Minibinder design against an ASCH domain-containing protein

An arginine on a β-strand of the target, an ASCH domain-containing protein, places a positive charge among the largely hydrophobic side chains of this site. The starting design, a 63-residue minibinder, pairs its first strand with that strand, and its helix and loops cover the surrounding surface.

Target sequence: MKAFAPGQRWTYRTRPGEETSTLLVLGRDQSAAGQVAVSIRIEDITLRPPIGGVVTDLMHAPIEETALEQSVTELLQEGLPLPGDLGSYEDWRLAFEKGDAGAFDLPLADTLDLIDRAAEHQPPSLEHPLFRKANVRIIASFGDEEEEPQPVRGQGRGGQA

Starting design: MKRYERIIVEIFKLGSPIPAEIYDAVLDENGNLIKLKKRKFGPIDEELSEEILDFVLEVFRNR

Folding the sequences together gives this model.
Amino acid sequence: MKAFAPGQRWTYRTRPGEETSTLLVLGRDQSAAGQVAVSIRIEDITLRPPIGGVVTDLMHAPIEETALEQSVTELLQEGLPLPGDLGSYEDWRLAFEKGDAGAFDLPLADTLDLIDRAAEHQPPSLEHPLFRKANVRIIASFGDEEEEPQPVRGQGRGGQA
Amino acid sequence: MKRYERIIVEIFKLGSPIPAEIYDAVLDENGNLIKLKKRKFGPIDEELSEEILDFVLEVFRNR
């Protein structure tokens, strides 16, 4: 069992092409329902969010402790100073305490794939009022009738359980 | 054999590189919603989120 603490820097099993990426542990939090989330900053990645551009340094992502345990490979450093601006983490933490937020329960590479999925459909119009207030990514696929398709699973705990 | 369509809708607060909510919907071959799962990761206006989902599902129903 790995004991995550703020200021730890770990390597992890990465997506192809991101082999130099490391993560910095920002904190460990437990919800009233007993979910344990580890908040991390991830460097040397390549995300293409729907707002455009490229994100190479994700300042905060909340990951369930067991999913992060399955992801990490080597502890490189401990006791590192944390970034000076933890606003995203602190905002998430307040929501997490209220049950209004959760954590990703997939191994980290799979979580990054989920965040970074290429859209198959763009919103019908970027001018529609709804899409001025939020960004949206849409992925669609087909299945056969022999068994009813199941919704995507992998988020068994979090604010939605 | 019936065909089903799965639609994943990831909704991001403006300025956020991670989704606040993800809907995982299954439609039958006539476009009727038969399963829906919602996952919440961060705070968002829930009325807005539901309006976005309804709009997306209507688009897929009418293709």

All structures and binding changes here are calculated, and only experiments could confirm them. Each step makes one or more substitutions in the template, the best design up to that point.

Step 1. K2R/F12W/I52E alters three parts of the binder: Lys2 hydrogen-bonds to target Glu145, Phe12 rests against target Pro50, Asn135 and Arg137, and Ile52 meets target Leu130 and Val136. Predicted binding is weaker, and the template stays. The variant has no reliable placement. A carboxylate between two hydrophobic side chains is a plausible cost, although the three effects cannot be separated.

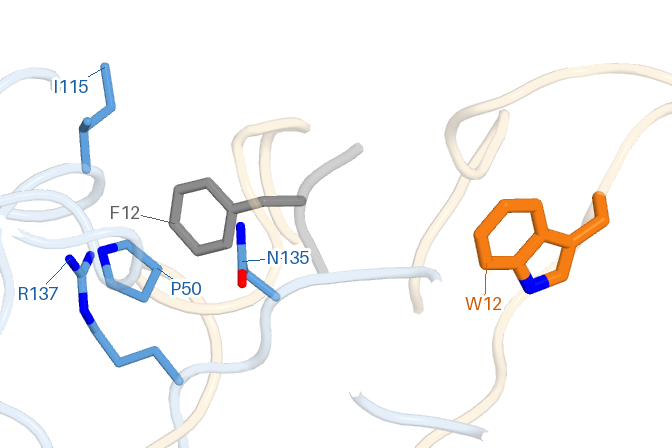
F12W overlaid on the template's pose near target Pro50, Asn135 and Arg137, with the old side chain gray, the new one orange and target residues blue. Dashes in these pictures mark polar contacts in a single prediction; a bond that most other predictions lack is treated as absent in the text.

Step 2. E10D shortens a glutamate on the binder's first strand that forms a salt bridge and a backbone hydrogen bond with target Arg137 and also touches target Ile139. The variant is predicted to bind more weakly and is dropped. Its contacts are uncertain, but in this template the shorter acid may reach Arg137 less easily.

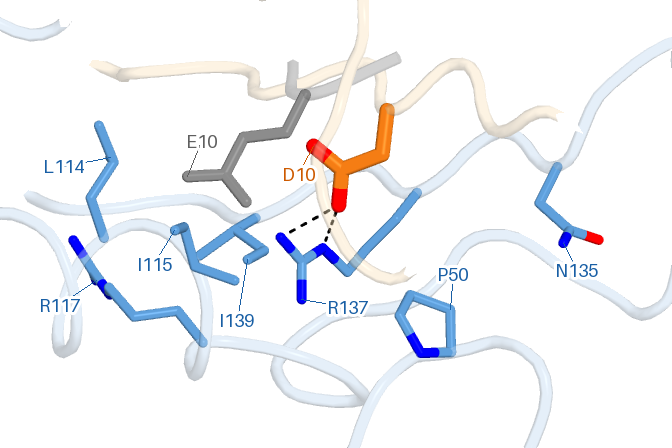
E10D beside target Arg117, Arg137 and Ile139.

Step 3. K2N/E5R/F41Y replaces binder Lys2, bonded to target Glu145, Glu5, against target Phe142, and Phe41, against target Ala103 and Phe104. Predicted binding is stronger, and this becomes the template. Asn2 leaves Glu145 to join Arg5 on Phe142, while Tyr41 keeps the earlier packing and adds a backbone-to-backbone hydrogen bond with target Gly102. A better-seated loop may contribute, though this step alone cannot assign the credit.

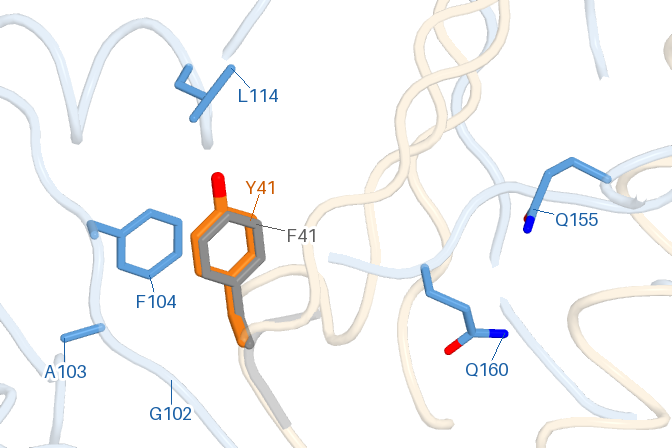
F41Y with target Gly102, Ala103, Phe104 and Leu114.

Step 4. N2W/I18W puts tryptophans in place of binder Asn2, next to target Phe142, and Ile18, a loop residue touching target Leu58 and Ile115. Predicted binding is much weaker, so neither is kept. No dependable bound structure emerges. An indole may be too large for the space Ile18 fills, but Trp2 could also be responsible.

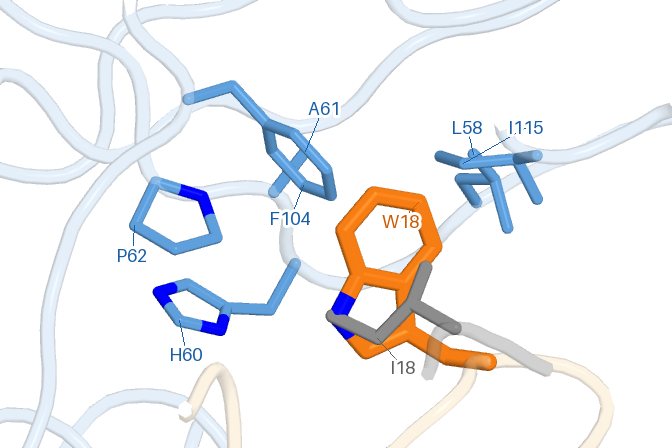
I18W among target Leu58, Phe104 and Ile115.

Step 5. F12Y/K40Y/L48F changes binder Phe12, beside target Pro50, Asn135 and Arg137, along with Lys40, on target Asp100, and Leu48, on target Lys133. The design is predicted to bind far more weakly and is set aside. With its position on the target unresolved, no contact shows which new aromatic side chain is at fault.

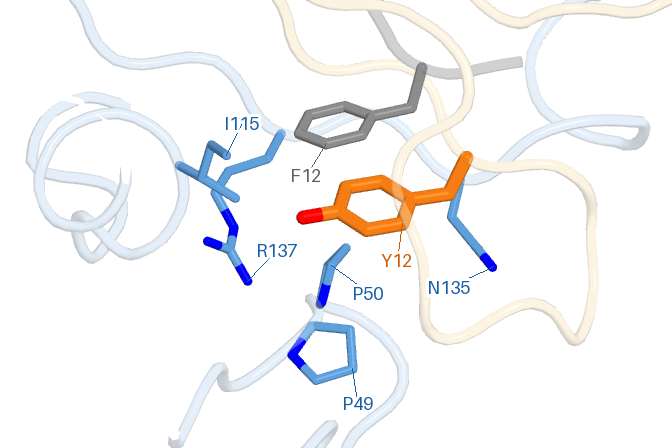
F12Y near target Pro49, Pro50, Asn135 and Arg137.

Step 6. N2K/F12Y/Y41F adds a hydroxyl to binder Phe12, by target Pro50, and reverts Asn2, on target Phe142, and Tyr41, on target Gly102, Ala103 and Phe104. The result is much weaker predicted binding, and the template is unchanged. The complex cannot be modelled with confidence. Either ring substitution might unsettle its site, and a role for Lys2 is not excluded.

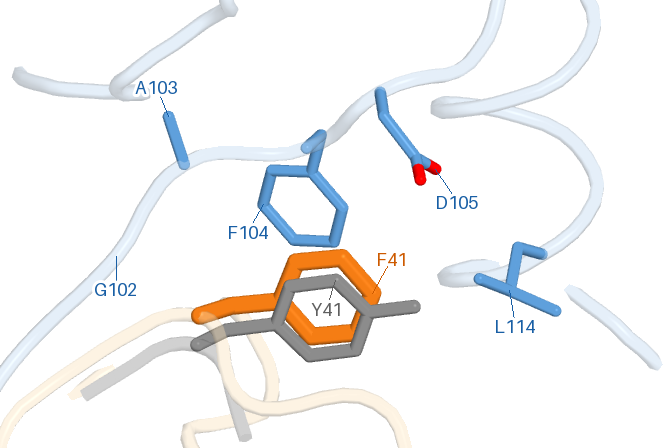
Y41F alongside target Gly102, Ala103, Phe104 and Asp105.

Step 7. R5Q/E10D/E51Q neutralizes binder Arg5, on target Phe142, and Glu51, on target Leu130, and shortens Glu10, the partner of target Arg137. Predicted binding weakens sharply, and all three are discarded. No trustworthy contacts remain to interpret. The loss agrees with step 2, though the two glutamines may add to it.

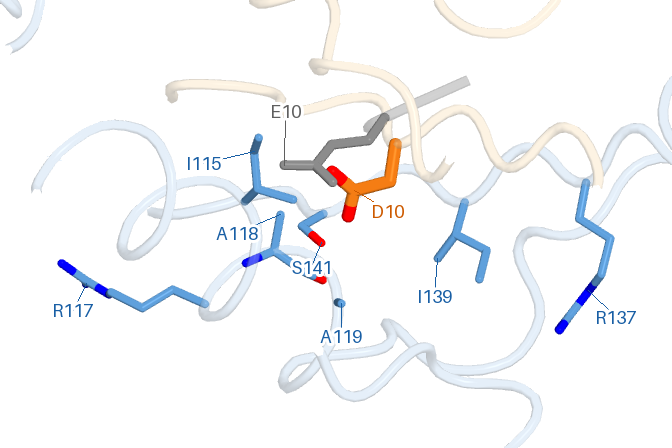
E10D with target Arg117, Arg137, Ile139 and Ser141.

Step 8. E10Y exchanges the binder's acid at target Arg137 and Ile139 for an aromatic ring. This variant is predicted to bind more weakly and is not adopted. Tyr10 lies against target Ala118 and Ile139, and the strand pairing slips by two residues: the backbones of binder Tyr10, Ile8 and Arg6 now bond to target Ile139, Ser141 and Gly143, respectively. Binder Ile8 loses its packing on Ile139, while Ile11 reaches target Val136. The missing salt bridge probably helps set the original register.

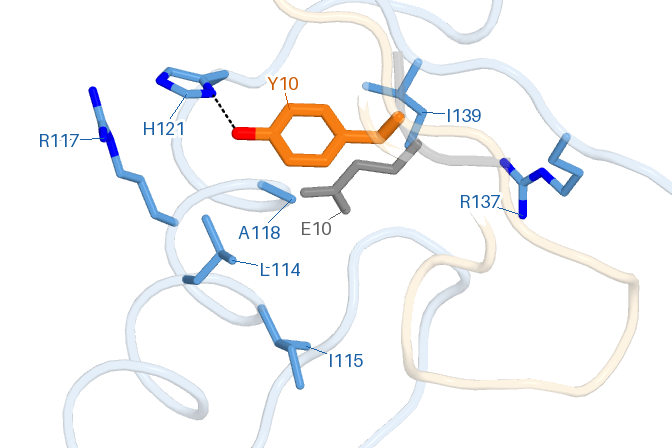
E10Y near target Ala118, Arg137 and Ile139.

Step 9. Y41F alone removes the hydroxyl from binder Tyr41, which sits against target Ala103 and Phe104 and bonds to the backbone of target Gly102. Predicted binding is far weaker, so tyrosine stays. The variant finds no convincing pose, which supports a role for Tyr41 in the gain at step 3. Because the Gly102 bond uses only backbone atoms, the hydroxyl may act indirectly, perhaps by favoring a suitable loop conformation.

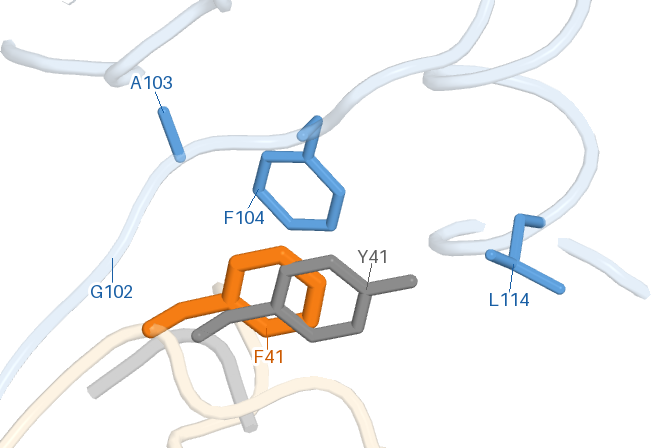
Y41F next to target Gly102, Ala103, Phe104 and Leu114.

Step 10. Y4I/F12Y replaces binder Tyr4, which pairs with the backbone of target Gly143 and touches Asp144 and Glu145, and Phe12, at target Pro50, Asn135 and Arg137. The pair is predicted to bind much more weakly and is dropped. Ile4 touches target Phe142 and lacks the Gly143 bond. Tyr12 keeps Pro50 and Asn135 but loses Arg137, and binder Pro19 separates from target Ile115. Both ends of the paired strand appear to loosen.

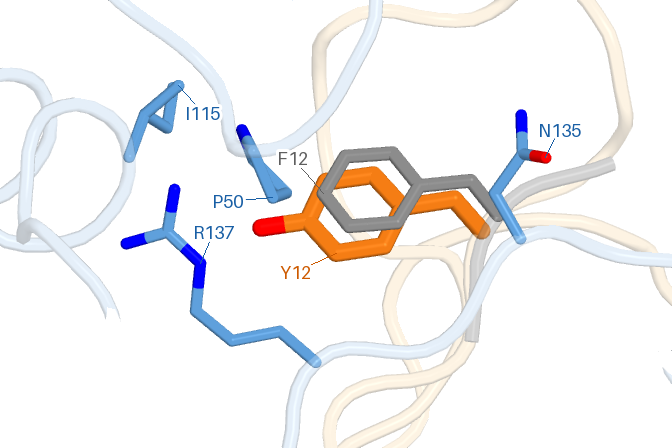
F12Y among target Pro50, Ile115, Asn135 and Arg137.

Step 11. L48I/E51I acts on the binder's helix, where Leu48 meets target Lys133 and Glu51 meets target Leu130. Predicted binding falls steeply, leaving the template in place. The bound arrangement is uncertain. Isoleucine branches close to the backbone and favors helices less than either original residue, which may disturb this one or its fit.

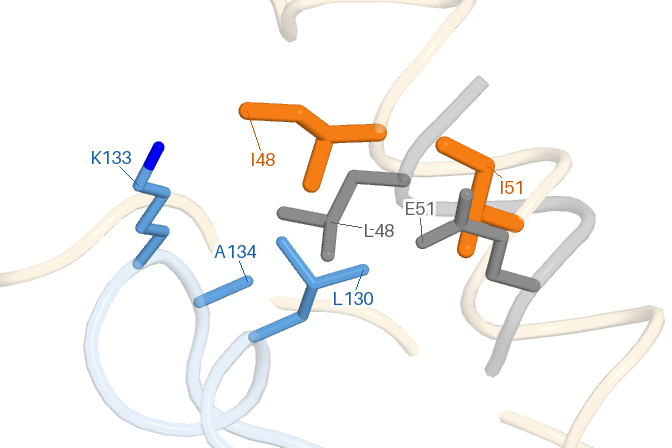
L48I/E51I facing target Leu130, Lys133 and Ala134.

Step 12. F12Y now appears alone, on the binder ring that contacts target Pro50, Asn135 and Arg137. Predicted binding is much weaker, and phenylalanine is retained. No reliable pose shows why, but the hydroxyl may lack room or a hydrogen-bonding partner. This substitution could by itself account for the losses in steps 5, 6 and 10, so those say little about its companions.

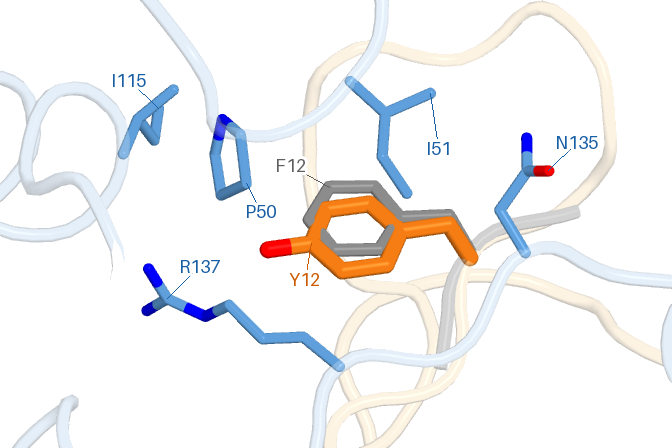
F12Y beside target Pro50, Ile51, Asn135 and Arg137.

Step 13. K37N/R39K changes Lys37 and Arg39 on the binder's third strand, neither of which has a consistent target contact in the template. The design is predicted to bind more tightly and becomes the new template. Lys39 forms a salt bridge with target Asp105, while Asn37 still has no regular partner. The ion pair is the likeliest explanation, though removing the charge at position 37, near target Arg153 in the starting design, may also help.

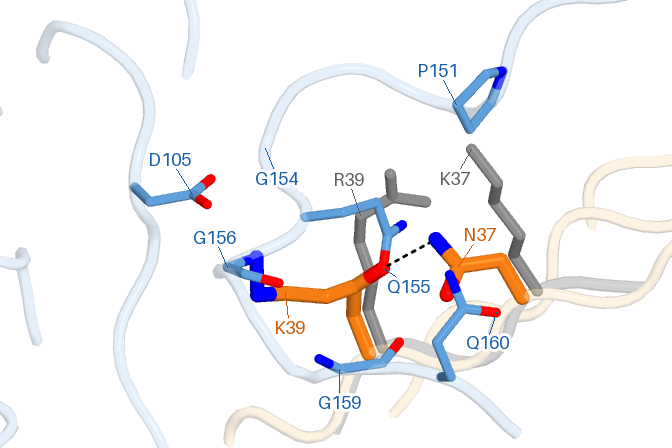
K37N/R39K with target Asp105, Pro151 and Gln155.

Step 14. F12Y/L36R/K40M alters binder Phe12, at target Pro50, Asn135 and Arg137, Leu36, which has no persistent target contact, and Lys40, which hydrogen-bonds to the backbone of target Asp100 and Gly102. Predicted binding is far weaker, and none is carried forward. The variant cannot be placed reliably. Given step 12, Tyr12 is the leading suspect, and the other two effects are unknown.

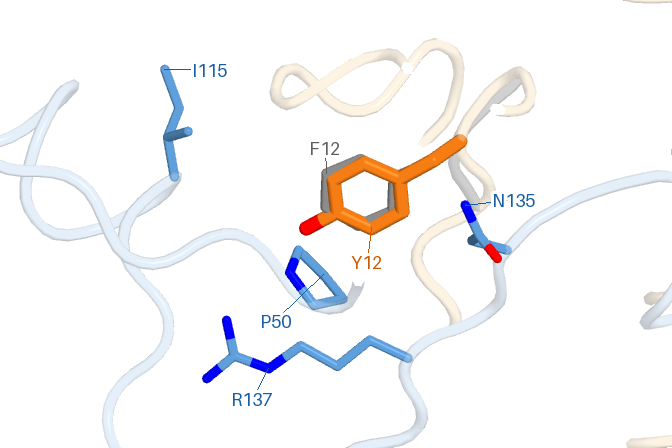
F12Y shown with target Pro50, Ile115, Asn135 and Arg137.

Step 15. F60L trims a ring near the end of the binder's helix that covers target His121, Ile138 and Ala140. Predicted binding is essentially unchanged, and the template keeps Phe60. Leu60 only grazes His121 and Ile138, which suggests that the ring's fuller packing adds little.

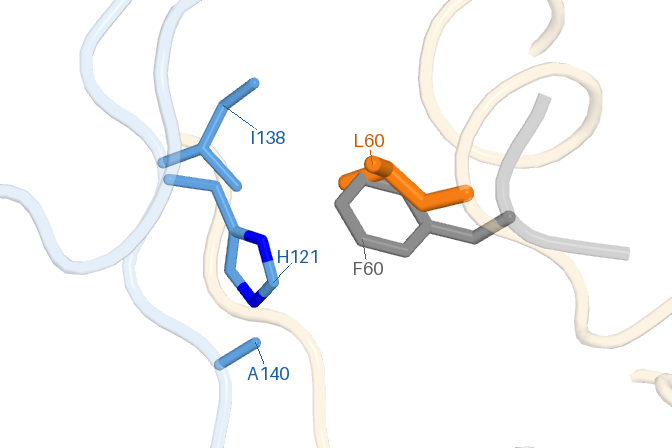
F60L opposite target His121, Ile138 and Ala140.

Step 16. E10D is applied to a template in which binder Glu10 forms salt bridges with both Arg117 and Arg137 of the target and touches its Ile139. Predicted binding is stronger, and Asp10 joins the template. It keeps both salt bridges and the backbone bond to Arg137, although neither it nor binder Ile8 now packs against Ile139. These contacts do not explain the gain. The contrast with steps 2 and 7 suggests that the substitutions adopted since then seat the binder where a shorter, less flexible acid can serve both arginines.

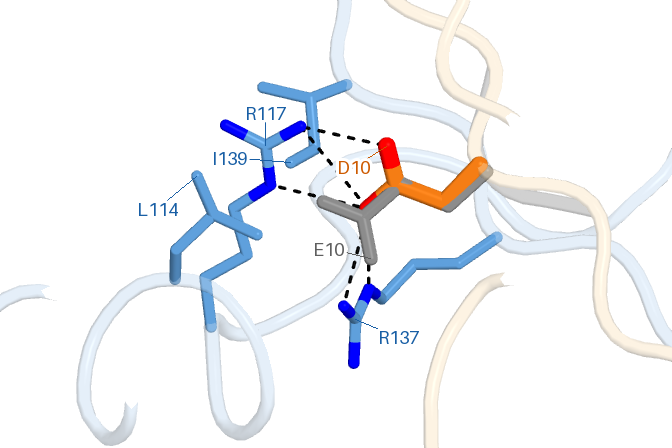
E10D with target Leu114, Arg117, Arg137 and Ile139.

Step 17. G15Q adds a side chain to binder Gly15, a loop residue in faint contact with target Ile51 and Asn135. The variant is predicted to bind far more weakly, so glycine remains. No well-defined complex results. Glutamine may crowd the target, or the loop may need backbone angles that glycine adopts more readily.

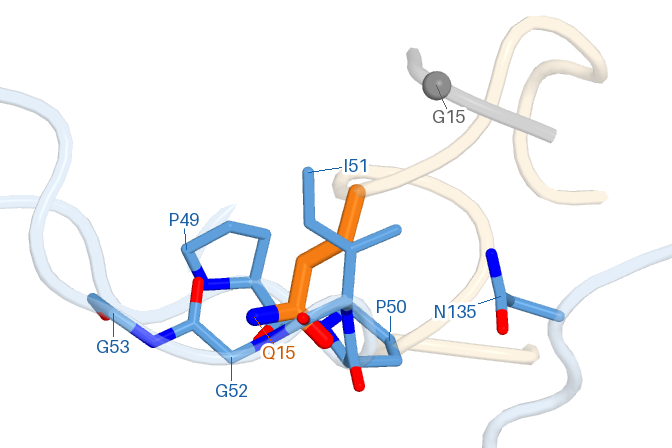
G15Q overlaid on the template's pose near target Pro50, Ile51 and Asn135.

Step 18. I22V/I52H shrinks binder Ile22, on target Leu114, and puts a polar ring in place of Ile52, on target Leu130 and Val136. Predicted binding is much weaker, and both are rejected. The new contacts cannot be established. As in step 1, polarity at position 52 may suit the hydrophobic patch poorly, but neither step isolates it, and valine may also give up packing.

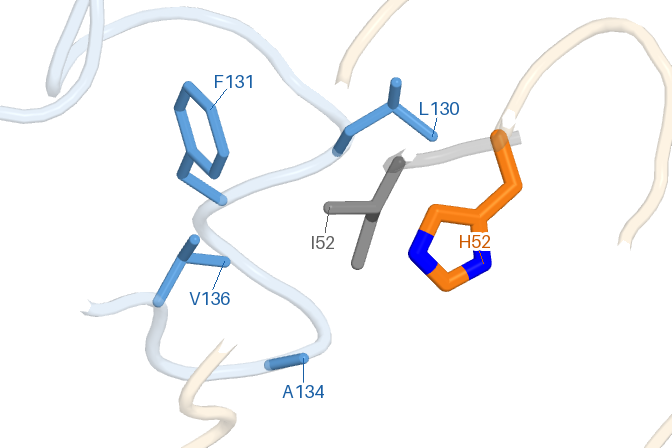
I52H overlaid on the template's pose near target Leu130, Phe131 and Val136.

The best design is the template from step 16, which carries K2N/E5R/E10D/K37N/R39K/F41Y. It is predicted to bind far more tightly than the starting design, and its interface is modelled with confidence.

Final design: MNRYRRIIVDIFKLGSPIPAEIYDAVLDENGNLIKLNKKKYGPIDEELSEEILDFVLEVFRNR

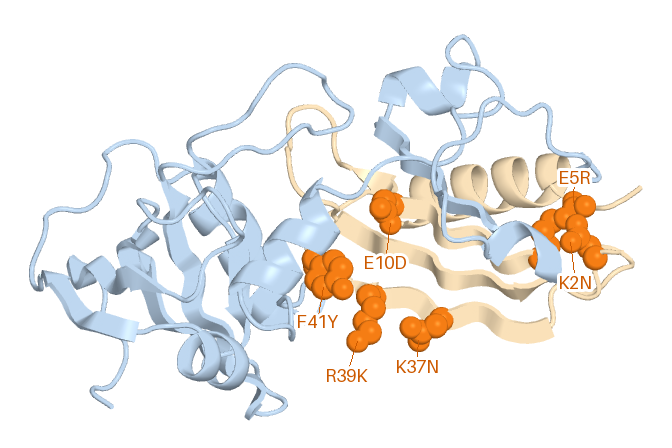
The final complex, with the target pale blue, the binder pale orange and the side chains that differ from the start as orange spheres.

For this target, the predictions favor a binder strand whose positions 4, 6, 8, 10 and 12 pair with the backbone of target Gly143, Ser141, Ile139, Arg137 and Asn135. Position 10 does best with an acid facing target Arg117 and Arg137, and the choice between aspartate and glutamate depends on the rest of the binder. Phenylalanine is preferred at position 12, against target Pro50, and tyrosine at position 41, against target Ala103 and Phe104. Lysine at position 39, paired with target Asp105, is favored together with asparagine at 37.

Around these positions, the models favor keeping binder Ile18, Ile22, Leu48 and Ile52 as aliphatic contacts, although that evidence comes from combined substitutions. Position 15 is best left as glycine, while position 60 accepts leucine or phenylalanine. The clearest things to avoid are tyrosine at 10 or 12, phenylalanine at 41 and glutamine at 15. Less certainly, the predictions also disfavor extra bulk at 18, isoleucines at 48 and 51, and polar or charged side chains at 52.